The starting design is a 66-residue minibinder, modelled with its first and third helices resting on a helical surface of a MarR family DNA-binding transcriptional regulator from Actinomycetes. All structures and binding outcomes here are computed, so experiments might show something different.

Target sequence: MTNSSAGTEVPQTDLPTTAGDAPAPRQEGAWSRSATPEHREKDAALQAWRAYFEATALLQDRAERHLKEQVNLSLGDYNVLLLLSEAPGHRLRMGQLASQMVFSPSRLTYQVKTLEARGLVTRQPCSDDRRGSEAELTDAGRRVFRKAAAVHTRQVRQDFLDQLNEHETETLLQVFSRLGRSLEDTGS

Starting binder sequence: SMTRKEALEQFMDLVILKAGLDEEVKQQARQFFAEAVDAHKAAGTLDMDDVIDHAADAIEEYIASR

Predicted structure:
């Protein structure tokens, strides 16, 4: 069913789909009760994937809104400022920034220009290669970053960290560390 | 006009970013914040944004030296 999107609706043929009235509380998994234990595990795994996708989308949307409201930054802008704040002298070459971005770097030059226009970052030619440029946090950029970091950390603490117990935290760490390693190994 | 309590909360969330939930670092950070407040009061320049910047510089140096 993982076809290359040949324009055919594929996903619903493997799972028993119970003709339902309105969805029961667990309708996504209700019809799987007529199946083997392996089918129930697969139904739970697909439900987990959907829950992960929806919850992380909500978390990211909340982070974008809070950063925009409090400090007029996107998550991408925040990531640029964070990387600069962690770098020696609060500066990095544009190529280093691009390689370290958590989000896609395709808009990096535009993001840096926007931050520069706000007085949060400056750019200058690299001393050893004048075709390259280096971005640096200004004093105003450090101050804005510190406010943004506090806003974002509070949200992460309230919306994510405080919602998990120790076992859940350990499980998430194990699972996503393993998935991350797997994706890095196959994406080369 | 940010209150002292609000400024401390903002500062402590920055500390969590830098050092996680380490209780010793958090305790030291509260002390640096109190010292920054006192220094700025003595200088007649009490502004909570400046206090946070002062305390942030101190805690960043402390963390780097550990």
């Amino acid at each position: 069913m993982t076809n290359s999107s040949a324009g055919t609706e594929v996903p619903q043929t493997d799972l028993p789909t119970t003709a339902g009235d309105a969805p029961a509380p667990r309708q996504e998994g209700a019809w799987s009760r007529s199946a083997t234990p392996e089918h129930r595990e697969k139904d739970a795994a697909l439900q987990a994937w959907r829950a992960y996708f929806e919850a992380t989308a909500l978390l990211q949307d909340r982070a974008e809104r809070h950063l925009k409201e409090q400090v007029n930054l996107s998550l991408g802008d925040y990531n640029v400022l964070l990387l600069l704040s962690e770098a020696p002298g609060h500066r990095l070459r544009m190529g280093q920034l691009a390689s370290q971005m958590v989000f896609s770097p395709s808009r990096l030059t535009y993001q840096v220009k926007t931050l520069e226009a706000r007085g949060l970052v400056t750019r200058q030619p690299c001393s050893d290669d004048r075709r390259g440029s280096e971005a640096e946090l200004t004093d105003a950029g450090r101050r804005v970053f510190r406010k943004a970091a506090a806003v974002h950390t509070r949200q992460v603490r309230q919306d994510f960290l405080d919602q998990l117990n120790e076992h859940e935290t350990e499980t998430l760490l194990q699972v996503f560390s393993r998935l991350g390693r797997s994706l890095e190994d196959t994406g080369s | 006009s940010m209150t002292r309590k609000e400024a401390l909360e903002q500062f402590m969330d920055l500390v969590i970013l830098k050092a996680g939930l380490d209780e010793e670092v958090k305790q030291q950070a509260r002390q640096f914040f109190a010292e920054a407040v006192d220094a700025h009061k003595a200088a007649g320049t009490l502004d909570m944004d400046d206090v946070i910047d002062h305390a942030a510089d101190a805690i960043e140096e402390y963390i780097a030296s550990r």

On binder helix 1, Q10, D13, L14, I16 and L17 lie along target R146, A149, A150, T153 and R154, and D13 also forms a salt bridge with target R157. On helix 3, the acidic D50, D53, D57 and E60 pair with a cluster of target arginines, R142, R143 and R146, while binder A56 sits against the last of these. Each variant mutates the parent, meaning the best binder so far, and replaces it only if it ranks higher.

Binder D50 forms a salt bridge with target R143. Is predicted binding stronger or weaker with D50->W?

Result: Weaker. No reliable bound arrangement emerges. Tryptophan removes the charge pair and adds bulk, and either could be responsible.

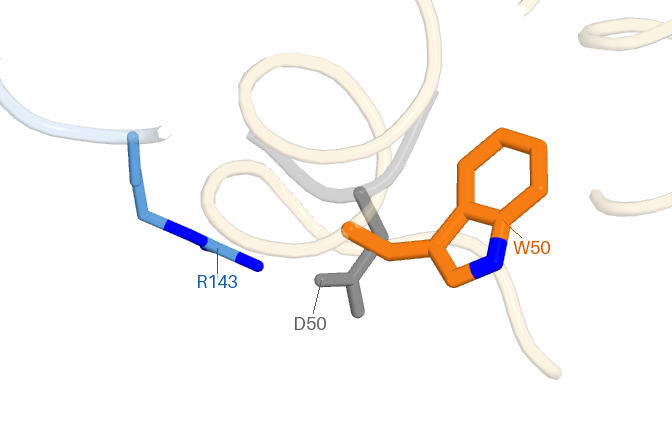
D50->W is laid onto the parent's pose near target R143, with the old side chain gray, the new one orange and target residues blue. The close-ups each come from a single predicted structure, whose polar contacts are dashed; a bond that most other predictions lack is treated as absent in the text.

Binder Q10 rests against target A150. Does Q10->E deserve priority when choosing binders to make?

Result: Not particularly; predicted binding is about unchanged, so Q10 stays. Glutamate still touches target A150 and adds a salt bridge with target K147, whose benefit may be offset by the cost of shedding water.

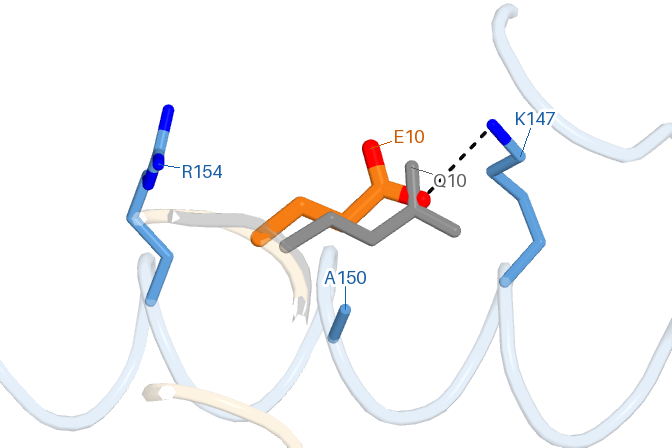
Q10->E is shown with target K147, A150 and R154.

The small binder A56 sits against target R146. Does A56->Q enhance modelled binding?

Result: No, it diminishes it. The binder's placement becomes uncertain, perhaps because a longer side chain has little room beside this arginine.

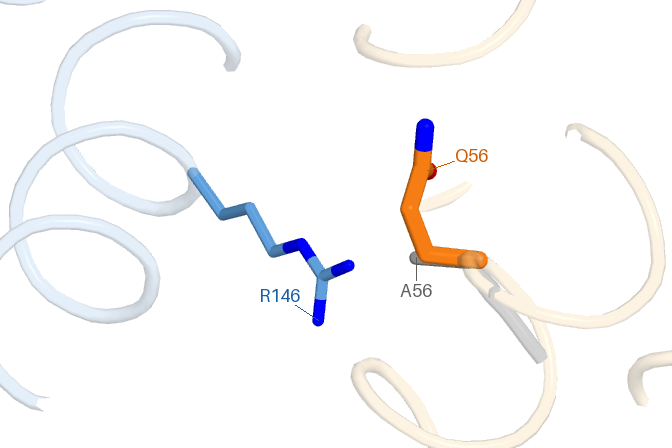
A56->Q is shown with target R146.

Q10->Y puts an aromatic ring where glutamine touches target A150. True or false: variant and parent are predicted to bind about equally?

Result: False; the variant ranks worse and has no dependable pose. Since glutamate is tolerated, this site may suit a flexible polar side chain better than a bulky ring.

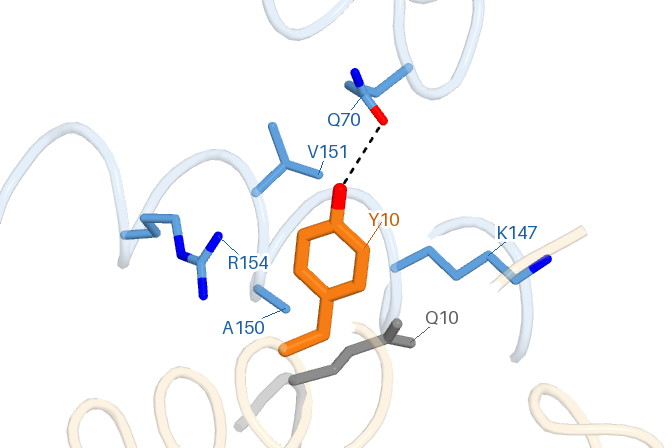
Q10->Y is shown with target residues including K147, A150 and R154.

Binder D53 forms salt bridges with target R143 and R146. Does D53->N weaken or strengthen the predicted association?

Result: It strengthens it, and this variant becomes the parent. Asparagine lies against target R143 and hydrogen-bonds to target R146. With other binder acids nearby, a neutral group of similar size may keep a polar contact while easing repulsion among them.

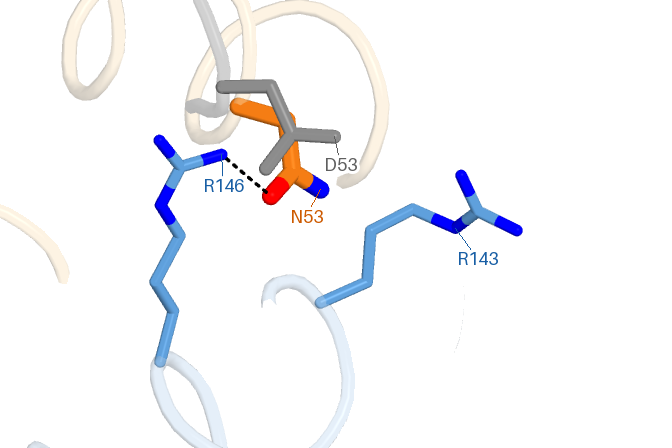
D53->N is shown with target R143 and R146.

In this parent, binder E60 pairs with target R142 and R146. Which word fits the computed binding of E60->W, stronger or weaker?

Result: Weaker, by a wide margin. The complex is no longer well defined, plausibly because tryptophan cannot replace either salt bridge.

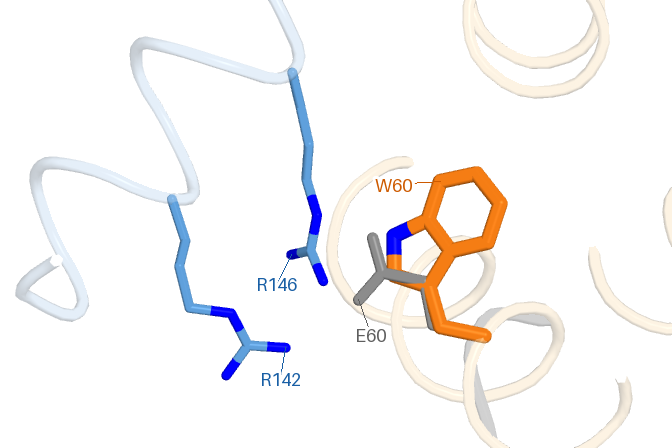
E60->W is laid onto the parent's pose beside target R142 and R146.

Binder N53 touches target R143 and hydrogen-bonds to target R146. Should N53->W be prioritized?

Result: No; predicted binding falls sharply, with no trustworthy pose. The large ring probably fits poorly where the compact amide makes its hydrogen bond.

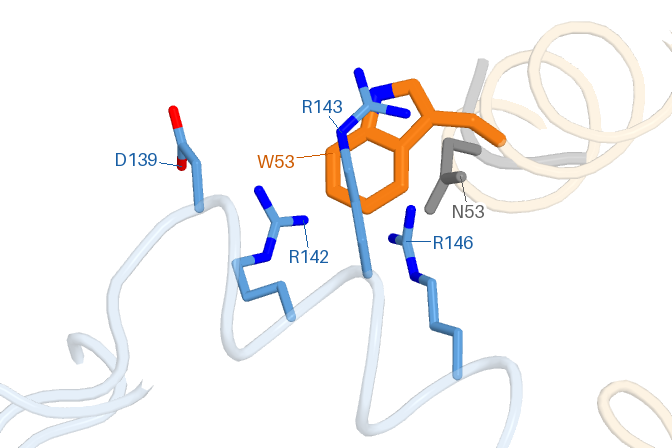
N53->W is shown with target D139, R142, R143 and R146.

On helix 1, binder L14 leans on target R146. Is predicted binding enhanced by L14->E?

Result: No, it is greatly diminished, and the binder cannot be placed with confidence. An acid beside arginine sounds attractive, but arginine also has a hydrocarbon stem, which leucine may be covering.

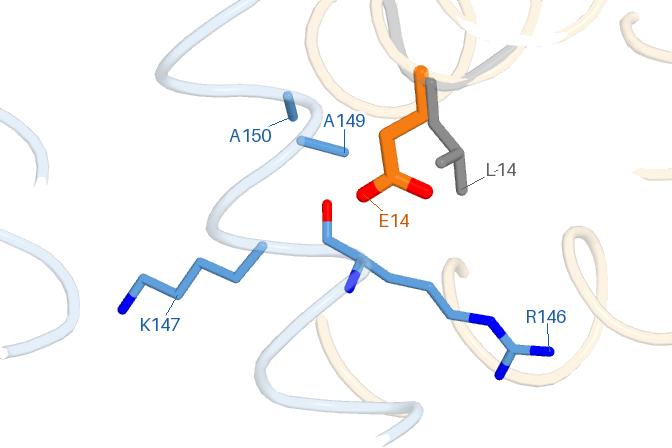
L14->E is shown with target R146, K147, A149 and A150.

Binder L17, also in helix 1, contacts target A149. The claim is that L17->P leaves modelled binding about the same. True or false?

Result: False; the variant does worse. Proline only grazes target T153, and binder D13 loses its packing against target R154. Proline has a short reach and no backbone hydrogen to donate, so it may also distort the helix.

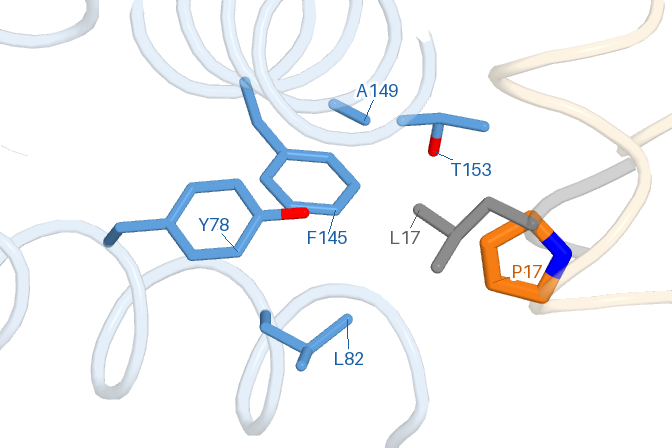
L17->P is shown with target residues including A149 and T153.

Binder S65, on helix 3, has no lasting contact with the target. Does S65->E weaken or strengthen the computed association?

Result: It does neither, so S65 stays. Glutamate also finds no steady partner, which probably explains the lack of effect.

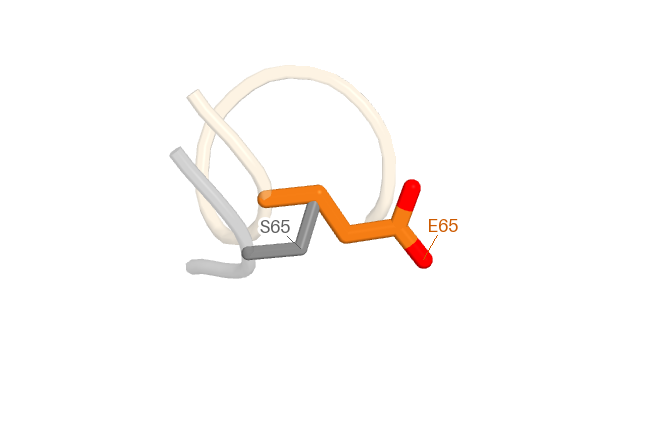
S65->E is shown with no target residue close enough to draw.

Binder D57 makes salt bridges to target R142 and R146. Is D57->L expected to give stronger or weaker binding?

Result: Much weaker. No convincing pose is found. Leucine is close to aspartate in shape, so the lost charge pairing is the likely cause.

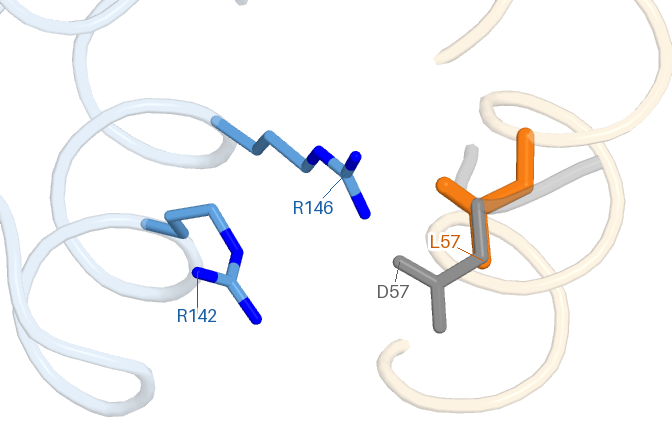
D57->L is shown with target R142 and R146.

L17->F places a ring where leucine touches target A149. Is this variant worth prioritizing?

Result: Yes; predicted binding rises greatly, and it becomes the parent. Phenylalanine keeps the contact with target A149 and reaches target L82 and F145. Filling this hydrophobic patch apparently outweighs the packing lost between binder Q10 and target A150, and between binder D13 and target T153.

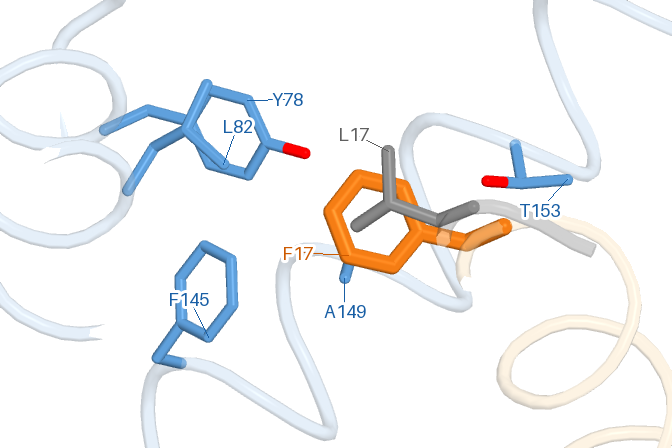
L17->F is shown with target Y78, L82, F145, A149 and T153.

L14->D swaps the leucine against target R146 for a short acid. Does it enhance computed binding?

Result: No, it diminishes it severely, leaving the pose in doubt. As with glutamate, negative charge seems a poor substitute for nonpolar surface here.

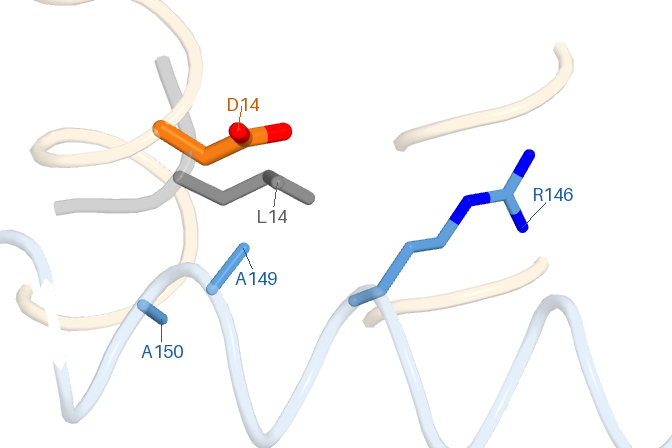
L14->D is shown with target R146, A149 and A150.

N53->M replaces the amide that touches target R143 and hydrogen-bonds to target R146. True or false: predicted binding stays about equal?

Result: False; it is far worse. Methionine touches both arginines but loses the hydrogen bond, suggesting that contact alone is not enough at this position.

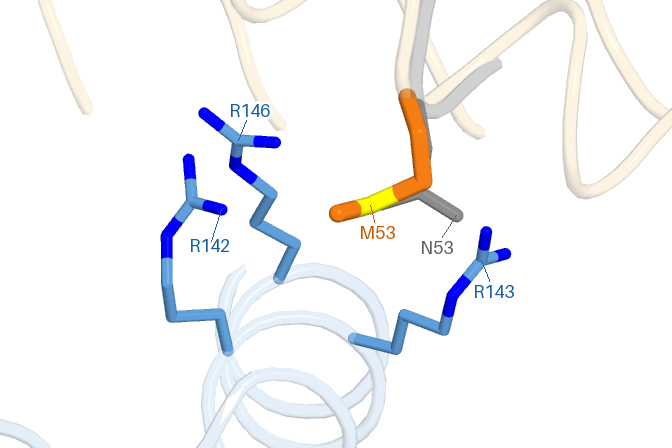
N53->M is shown with target R142, R143 and R146.

L14->Y exchanges the leucine resting on target R146 for an aromatic residue. Does the modelled association weaken or strengthen?

Result: It strengthens, and Y14 joins N53 and F17 in the parent. Tyrosine contacts target A149 as well as R146. Its ring probably extends the nonpolar packing that the two acids cannot supply.

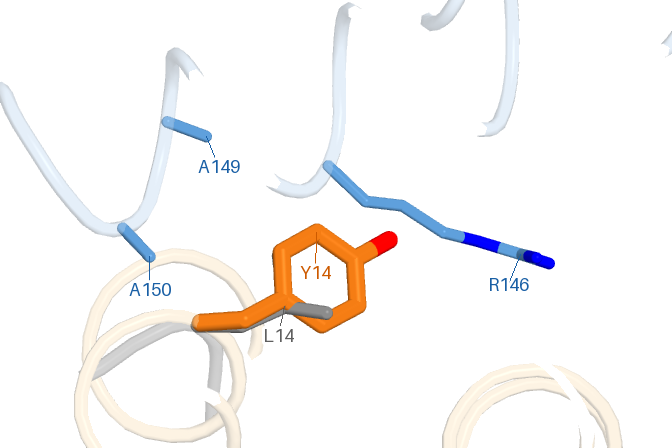
L14->Y is shown with target R146, A149 and A150.

N53->E puts a charge where asparagine meets target R143 and R146. Is predicted binding stronger or weaker?

Result: Weaker, although glutamate touches target R143 and forms a salt bridge with target R146. The contacts alone do not explain this, but both acids rank below asparagine, consistent with crowding of negative charge on helix 3.

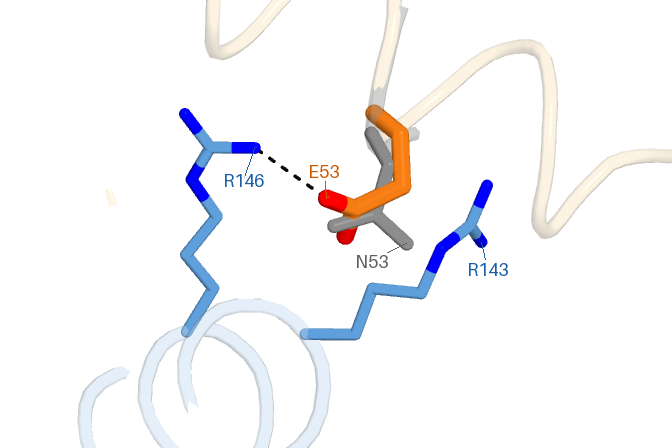
N53->E is shown with target R143 and R146.

Binder F17 contacts target L82, F145 and A149, binder D50 pairs with target R143, and binder E60 pairs with target R142 and R146. Should a variant combining F17->V, D50->S and E60->A get priority?

Result: No; predicted binding drops steeply, and no credible pose remains. Reduced hydrophobic packing and lost salt bridges may both contribute, but their shares cannot be separated.

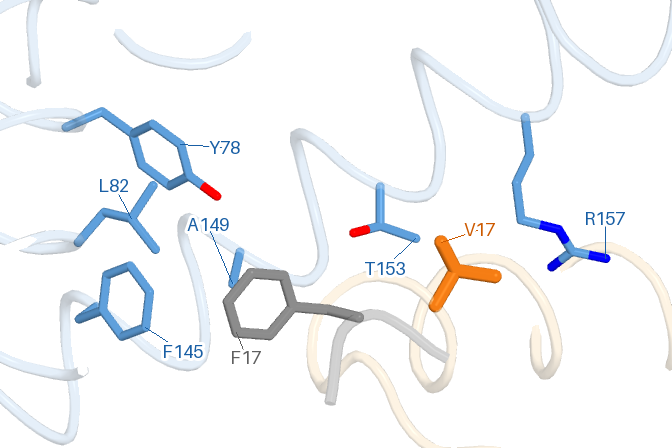
F17->V is laid onto the parent's pose near target residues including L82, F145 and A149.

Binder E9 forms a salt bridge with target R154, binder I16 lies against target T153 and R157, and binder L21, in a loop, has no steady target contact. Do E9->S, I16->E and L21->N together enhance predicted binding?

Result: Yes, and all three are kept. S9 hydrogen-bonds to target R154, E16 retains isoleucine's contacts while adding a salt bridge with target R157, and N21 has no regular partner. The new charge pair may help, but no single mutation can be credited.

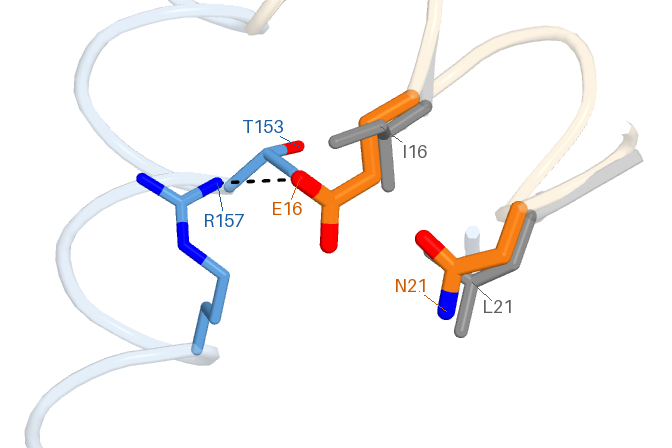
I16->E and L21->N are shown with target T153 and R157.

This last variant is the best of the series and is predicted to bind far better than the start, with a confidently modelled interface. It carries E9->S, L14->Y, I16->E, L17->F, L21->N and D53->N.

Final binder sequence: SMTRKEALSQFMDYVEFKAGNDEEVKQQARQFFAEAVDAHKAAGTLDMDDVINHAADAIEEYIASR

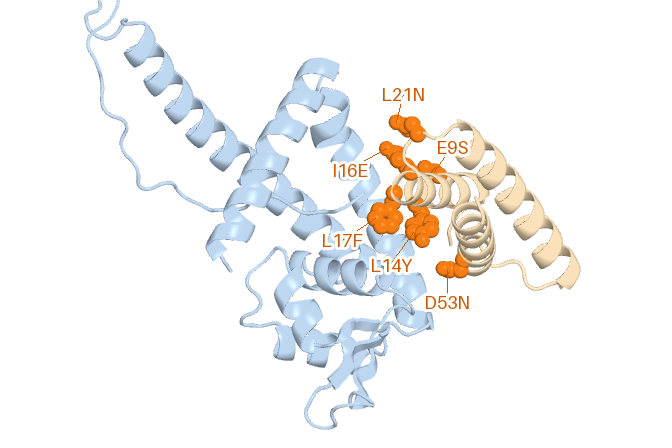
The final complex shows the target in pale blue, the binder in pale orange and the side chains that differ from the start as orange spheres.

Against this target, the predictions favor an aromatic centre flanked by polar partners for arginines. On binder helix 1, that means phenylalanine at 17 against target L82, F145, A149 and T153, and tyrosine at 14 against target R146 and A149. Beside them, binder S9, D13 and E16 engage target R154 and R157, though their individual value is untested. On helix 3, the predictions favor acids at 57 and 60 for target R142 and R146, a small alanine at 56, and a compact, neutral hydrogen-bonding asparagine at 53. Aspartate is preferred to tryptophan at 50, although it is not among the final contacts.

The predictions argue against acids at binder position 14, proline at 17, tyrosine at 10, glutamine at 56, bulky or acidic residues at 53, and hydrophobic replacements at 57 or 60. Even on this arginine-rich surface, they reward negative charge only at particular positions.